# Nanobody mutations against a Rap1a immunity protein

The target is a Rap1a immunity protein domain-containing protein from Hyphomicrobiales, possibly a single domain of it.

Target sequence: MTRARKLKISSILAGSLVFAIDSTAFADQQFDADKVMKEMDEVQRYTYLAGVIEGLAVARYMKDGKQSAGMNCIYDWFYDDKSTVDTIYAAFRKYGTYPPGSVVDVLAKQKCGE

Starting nanobody, numbered sequentially along the chain: QVQLVEYGGGSVQAGGYLRLSCVASGSTLGIIRMGWYRQAPGKERELVASINLSLDTKYADSVKGRFTISRDNAKNTVYLQMNSLKPEDTAVYYCAAKLKYRPEYGYWGQGTQVTVSS

All structures here are computed, and each mutation's effect is inferred from those predictions, not measured.

## CDR3 and CDR2 along the target's helices

Step 1. Pro103Leu is a probable wash for predicted binding. Pro103, in the binder's CDR3, has no consistent contact with the target, and leucine only grazes target Tyr46. The position seems too peripheral for extra hydrophobic surface to matter. The starting design remains the incumbent, the best design so far and the base for each new mutation.

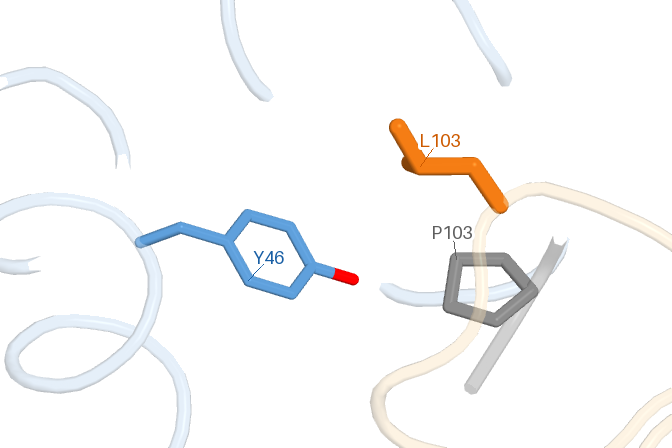
Pro103Leu beside target Tyr46, with the old side chain in gray, the new one in orange and the target's residues in blue. Throughout, dashed lines are the polar contacts of just the one model drawn; the text follows the consensus of the predictions, so the two can differ.

Step 2. Predicted affinity after Asn52Ser stands below the incumbent's. In CDR2, Asn52 rests against target Asp76 and hydrogen-bonds to target Asp80. The shorter serine bonds to Asp76 instead. Its neighbors adjust: binder Ile32 trades target Asp80 for Tyr75, binder Ser54 picks up target Asn72, and binder Leu53 loses its packing on Asp76. Asparagine probably has the right reach to span the two aspartates, and it stays.

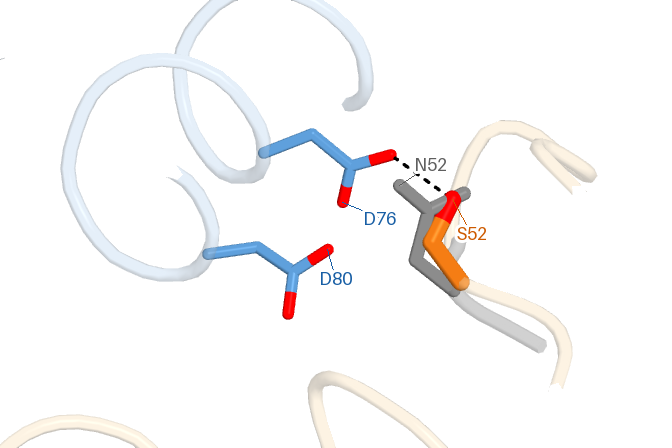
Asn52Ser with target Asp76 and Asp80.

Step 3. What Tyr101Leu does, basically, is leave modelled binding as it was. The CDR3 tyrosine lies against target Ala50 and Tyr79, while leucine lies against Tyr46 and Tyr79. One hydrophobic contact appears to replace another, which suggests that the aromatic ring is dispensable. The incumbent is unchanged.

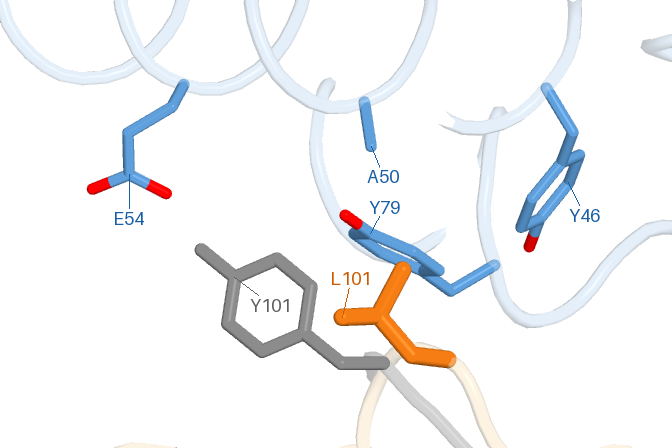
Tyr101Leu among target Tyr46, Ala50, Glu54 and Tyr79.

## CDR2 and CDR1 around target Asp76

Step 4. Ser54Arg is a large predicted loss for binding. Ser54, in CDR2, hydrogen-bonds to target Asp76 through its backbone and its hydroxyl. With arginine, the model cannot place the binder reliably, so there are no new contacts to interpret. A positive charge might seem suited to an aspartate, but a long side chain probably cannot reproduce serine's short-range geometry. The mutation is dropped.

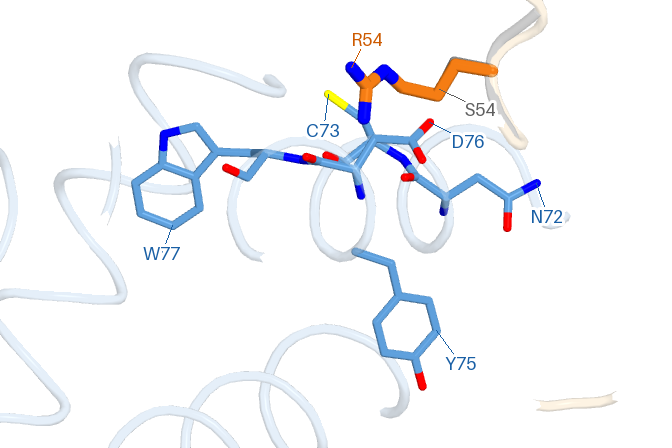
Ser54Arg laid onto the incumbent's pose, near target Asn72, Cys73, Tyr75, Asp76 and Trp77.

Step 5. With Leu53Tyr, the binder is predicted to hold the target far less tightly. Leu53, also in CDR2, nestles against target Asn72, Tyr75 and Asp76, with a backbone hydrogen bond to Asp76. Tyrosine keeps that bond and the Asn72 contact but reaches toward target Ala69 and hydrogen-bonds to Ser68, leaving the packing on Tyr75 and Asp76 behind. Binder Asp56 also comes close to target Asp80, a pairing of like charges. The new contacts seem a poor exchange for leucine's fit, and leucine stays.

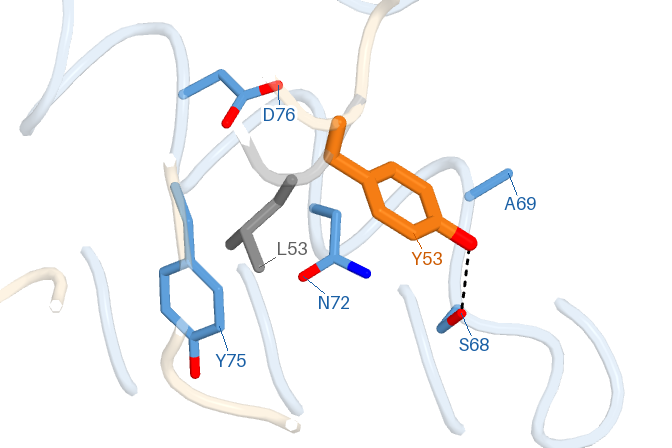
Leu53Tyr with target Ser68, Ala69, Asn72, Tyr75 and Asp76.

Step 6. Ile32Thr comes out as a probable wash in the prediction. Ile32, in CDR1, sits against target Tyr79 and Asp80, whereas the smaller, more polar threonine only brushes Asp76 and Tyr79. The contacts do not explain why thinner packing costs so little. The incumbent keeps isoleucine.

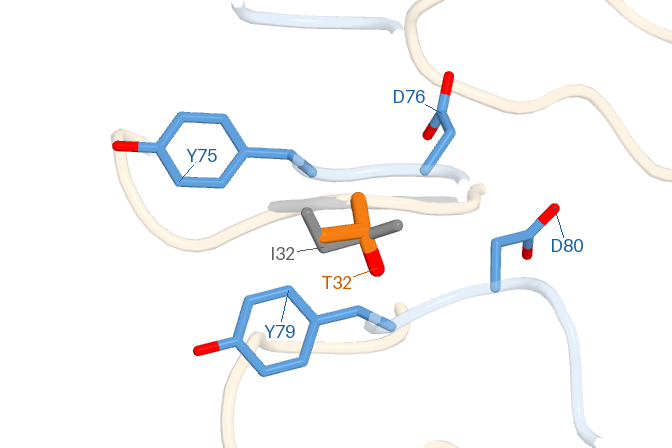
Ile32Thr beside target Tyr75, Asp76, Tyr79 and Asp80.

Step 7. Computed affinity after Ser54Ala stands far below the incumbent's. Alanine preserves the backbone hydrogen bond to target Asp76 but has no hydroxyl to offer the carboxylate. Since this mutation adds no bulk, it points to the side-chain hydrogen bond itself as important. Being small is apparently not enough here, and serine stays.

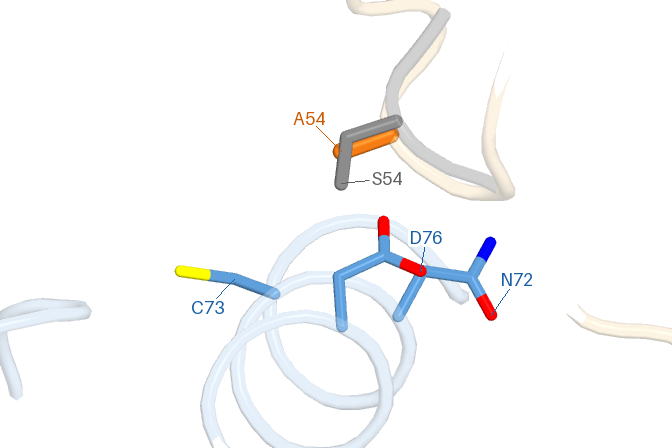
Ser54Ala with target Asn72, Cys73 and Asp76.

## The loops facing target Tyr79 and its neighbors

Step 8. What Tyr101Pro does is boost predicted binding. Proline gives up tyrosine's contact with target Ala50, keeps the packing on Tyr79, and gains a backbone hydrogen bond to target Tyr46. Proline has no amide hydrogen, so its carbonyl is presumably the acceptor. Its ring also restricts the backbone and may hold CDR3 in a favorable shape, something leucine would not do. Tyr101Pro is carried forward in the new incumbent.

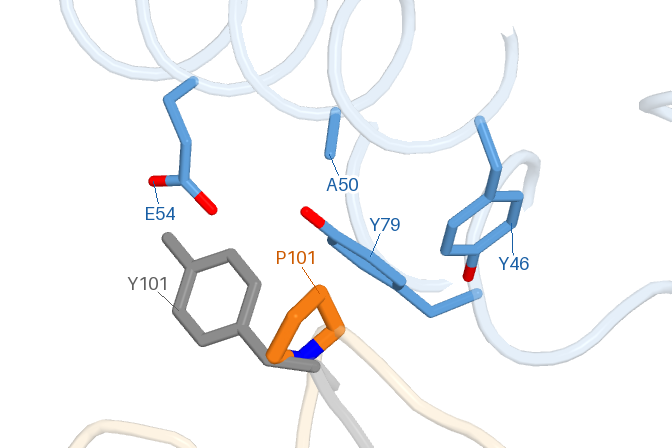
Tyr101Pro among target Tyr46, Ala50, Glu54 and Tyr79.

Step 9. Ser54Phe is a large loss for modelled binding. The serine's hydrogen bonding to target Asp76 gives way to a complex with no trustworthy arrangement. Phenylalanine removes the hydroxyl, as alanine does, and adds a bulky ring that may crowd the target helix. It is not kept.

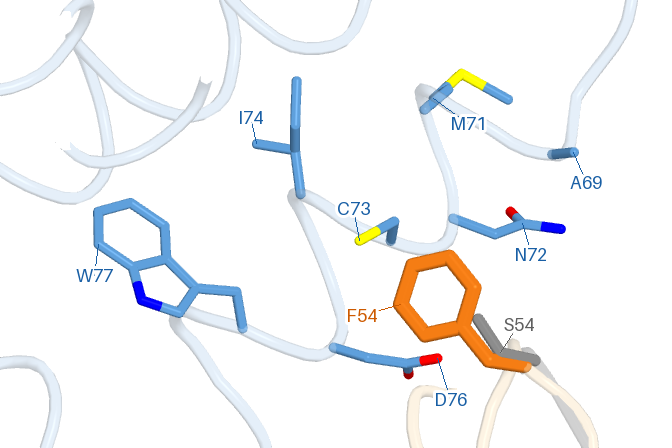
Ser54Phe laid onto the incumbent's pose, near target Ala69, Asn72, Cys73, Asp76 and Trp77.

Step 10. With Ile32Arg, the binder is expected to bind much less tightly. Arginine still lies against target Tyr79 and hydrogen-bonds to its backbone, but it loses isoleucine's contact with Asp80 and forms no salt bridge there. Meanwhile binder Lys98, which in this incumbent bonds to the Tyr79 backbone and pairs with Asp80, loses those interactions. The arginine may be displacing a lysine that already serves this patch. The mutation is dropped.

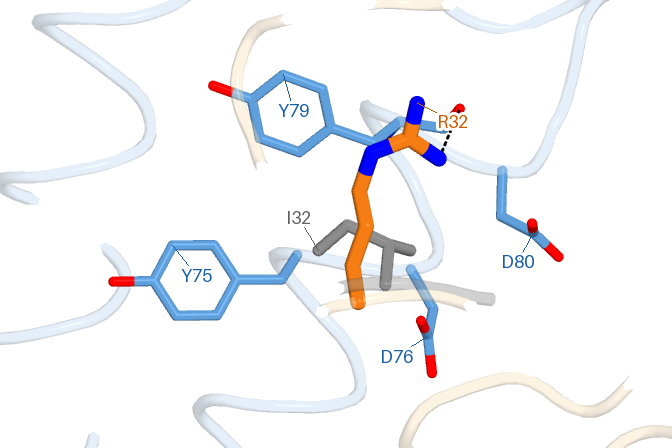
Ile32Arg beside target Tyr75, Asp76, Tyr79 and Asp80.

Step 11. Leu53Phe is a probable impairment of predicted binding, and a severe one. Of leucine's contacts with target Asn72, Tyr75 and Asp76, phenylalanine retains only Asn72, and even the backbone hydrogen bond to Asp76 goes. Binder Lys98 also loses its bond to the target's Tyr79 backbone. Together with the tyrosine result, this suggests that a flat, rigid ring fits poorly where a branched aliphatic side chain sits well. Leucine stays.

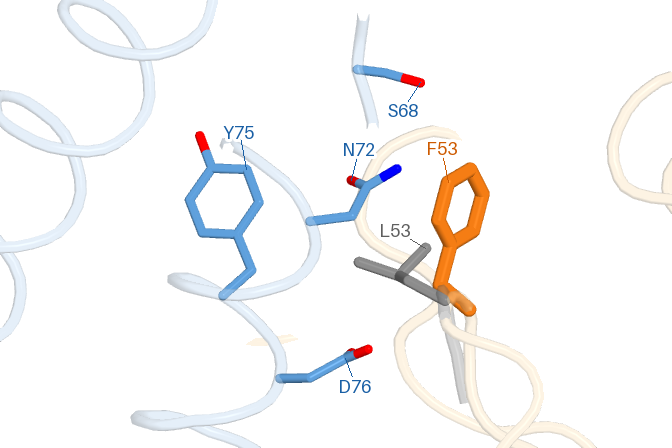
Leu53Phe with target Ser68, Asn72, Tyr75 and Asp76.

Step 12. Predicted affinity after Lys100Gly stands below the incumbent's. This CDR3 lysine uses its whole length: the amino group forms a salt bridge with target Glu54 and a hydrogen bond with Tyr75, and the chain lies along Tyr79. Glycine merely skims Tyr46 and Tyr79. Binder Ile32 gains packing on target Tyr75, but binder Lys98 loses its salt bridge to Asp80 and Pro101 its bond to Tyr46. The missing side chain and a looser loop probably both contribute, and lysine is retained.

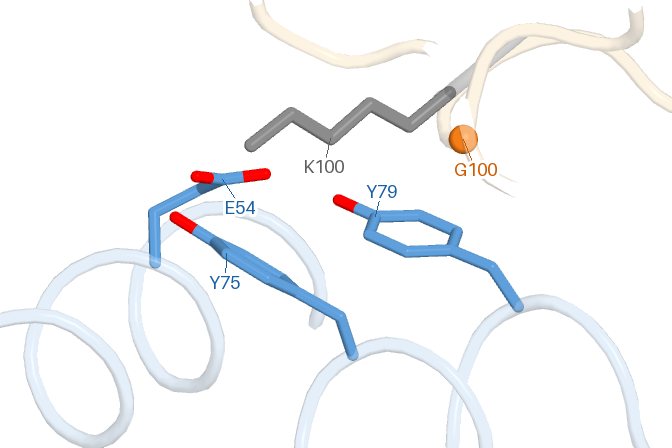
Lys100Gly with target Glu54, Tyr75 and Tyr79.

## CDR2 and CDR1 around target Asp80

Step 13. What Asn52His does is sharply reduce modelled binding. Asparagine packs against target Asp76 and bonds to Asp80, while the histidine variant yields no dependable docking. Histidine can donate a hydrogen bond, but its ring may be too large or wrongly angled for the space. With the shorter serine also faring worse, asparagine looks well matched in size and remains in place.

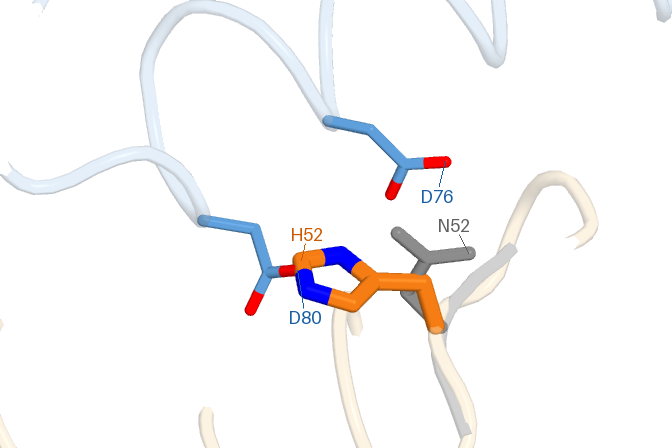
Asn52His laid onto the incumbent's pose, with target Asp76 and Asp80.

Step 14. Ile32Val is a predicted loss for binding. One carbon shorter than isoleucine, valine keeps the contact with target Tyr79 but not with Asp80, and binder Lys98 loses its hydrogen bond to the Tyr79 backbone. Size alone is an incomplete explanation, because the similarly sized threonine was neutral, although that was before Pro101 came in. The incumbent stands.

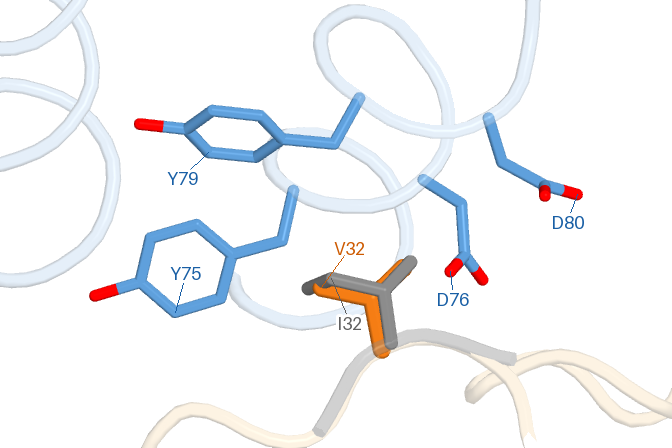
Ile32Val beside target Tyr75, Asp76, Tyr79 and Asp80.

Step 15. With Ile32Leu, the binder is predicted to hold the target more tightly. Leucine packs on target Tyr79 and gives up the Asp80 contact, and binder Lys98 loses its salt bridge to Asp80. The contacts therefore do not explain the gain. Leucine branches one carbon farther from the backbone than isoleucine or valine, which might let it settle more comfortably against the tyrosine. Ile32Leu joins Tyr101Pro in the new incumbent.

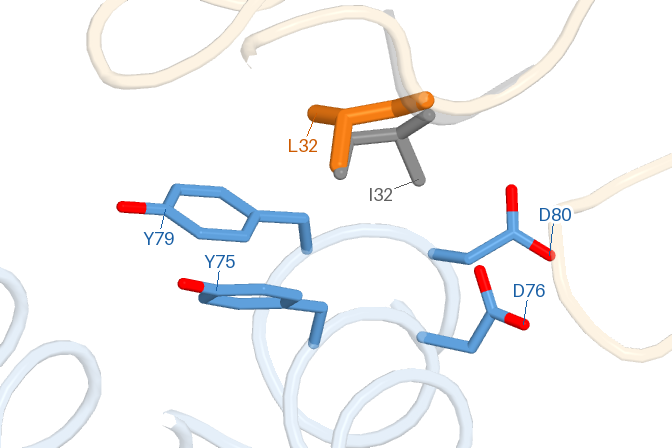
Ile32Leu beside target Tyr75, Asp76, Tyr79 and Asp80.

## CDR3 at target Tyr79 and CDR2 at target Asn72

Step 16. Pro101Glu is a probable impairment, a large one by the prediction. In this incumbent, Pro101 only lightly touches target Tyr46 and Tyr79, so its earlier hydrogen bond is not a constant feature. Glutamate makes no consistent contact, and binder Lys100 loses its hydrogen bond to target Tyr75. Proline's value may lie mainly in shaping the loop. Since the flexible leucine matched tyrosine here, glutamate's charge is probably an added liability on this aromatic surface near target Glu54. Proline stays.

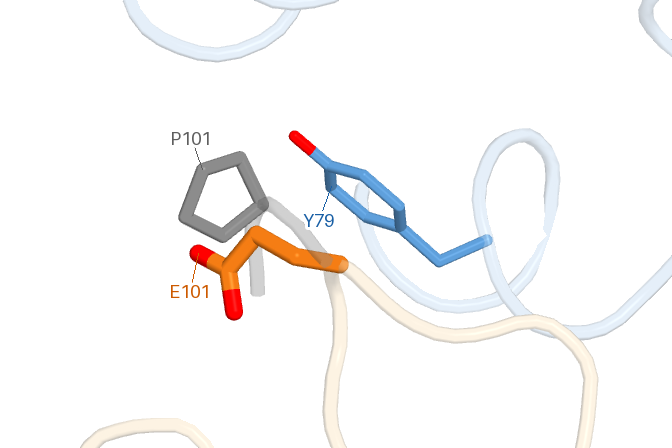
Pro101Glu beside target Tyr79.

Step 17. Computed affinity after Ser54Glu stands far below the incumbent's. The binder's new glutamate lies against target Asn72 and Cys73 and hydrogen-bonds to the Cys73 backbone, while binder Asn52 gains a bond to Asp76. However, serine's hydrogen bonding to target Asp76 is gone, and a negative charge now sits next to that carboxylate. Exchanging a donor for a repelling group likely outweighs the new contacts. The mutation is discarded.

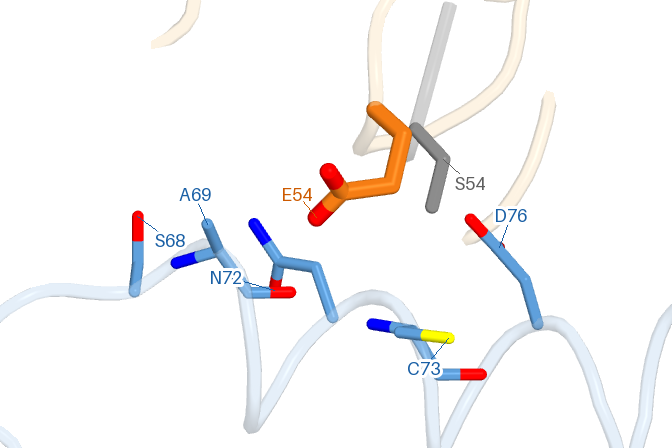
Ser54Glu with target Ser68, Ala69, Asn72, Cys73 and Asp76.

Step 18. What Ser54Asn does is greatly reduce predicted binding. Where serine bonds to target Asp76, asparagine leaves the model without a credible placement for the binder. Asparagine is neutral, fairly small and able to donate hydrogen bonds, so the site seems to need more than polarity, probably a donor at just serine's distance from the backbone. Serine is retained.

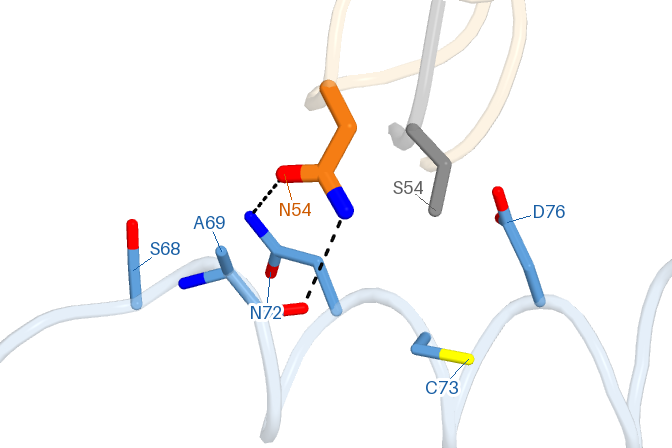
Ser54Asn near target Ser68, Ala69, Asn72, Cys73 and Asp76.

Step 19. Leu53Tyr, now alongside Leu32 and Pro101, is a large loss for expected binding. As in step 5, tyrosine bonds to target Ser68, touches Ala69 and Asn72 and keeps the backbone bond to Asp76, but forfeits leucine's packing on Tyr75 and Asp76. This time binder Lys100 also loses its hydrogen bond to Tyr75. The same result on two backgrounds suggests a local misfit of the ring, and the incumbent stands.

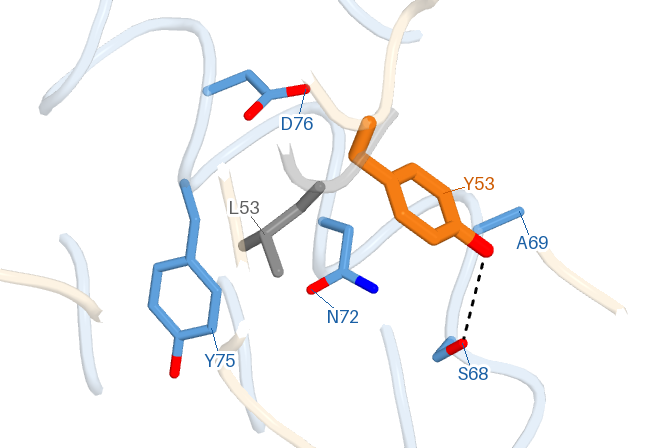
Leu53Tyr with target Ser68, Ala69, Asn72, Tyr75 and Asp76.

## What the target wants from a binder

The best design overall carries Ile32Leu/Tyr101Pro. It is predicted to bind better than the starting nanobody, and its interface is modelled with confidence.

Final sequence: QVQLVEYGGGSVQAGGYLRLSCVASGSTLGILRMGWYRQAPGKERELVASINLSLDTKYADSVKGRFTISRDNAKNTVYLQMNSLKPEDTAVYYCAAKLKPRPEYGYWGQGTQVTVSS

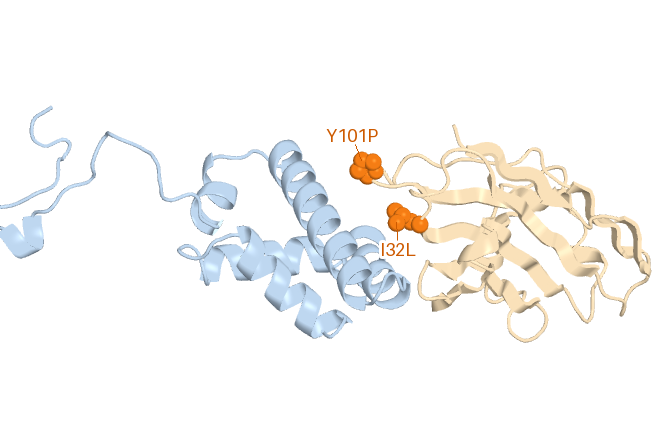
The whole final complex, with the target in pale blue, the binder in pale orange and the side chains that differ from the start as orange spheres.

The predictions favor a binder that meets the target's helical, acidic and aromatic face with precisely placed hydrogen-bond donors and modest aliphatic side chains. CDR2 is the least forgiving part. It needs Ser54 to bond to target Asp76, Leu53 to pack against Asn72, Tyr75 and Asp76, and Asn52 to reach Asp80. Every replacement tried at these positions lowers predicted binding.

Positive charge is favored where it meets an acidic partner: binder Lys100 pairs with target Glu54 while contacting Tyr75 and Tyr79, and binder Arg33, never mutated here, pairs with Asp80. Near target Tyr79, the predictions prefer leucine at binder position 32 and proline at 101, the latter perhaps for loop shape more than direct contact. Binder position 103 appears indifferent to leucine or proline.

The models argue against aromatic rings at binder position 53, any of the tested substitutes for Ser54, serine or histidine at 52, arginine or valine at 32, glycine at 100 and glutamate at 101. A new hydrogen bond is no guarantee of better predicted binding when it costs the close fit around target Asp76 and Tyr79.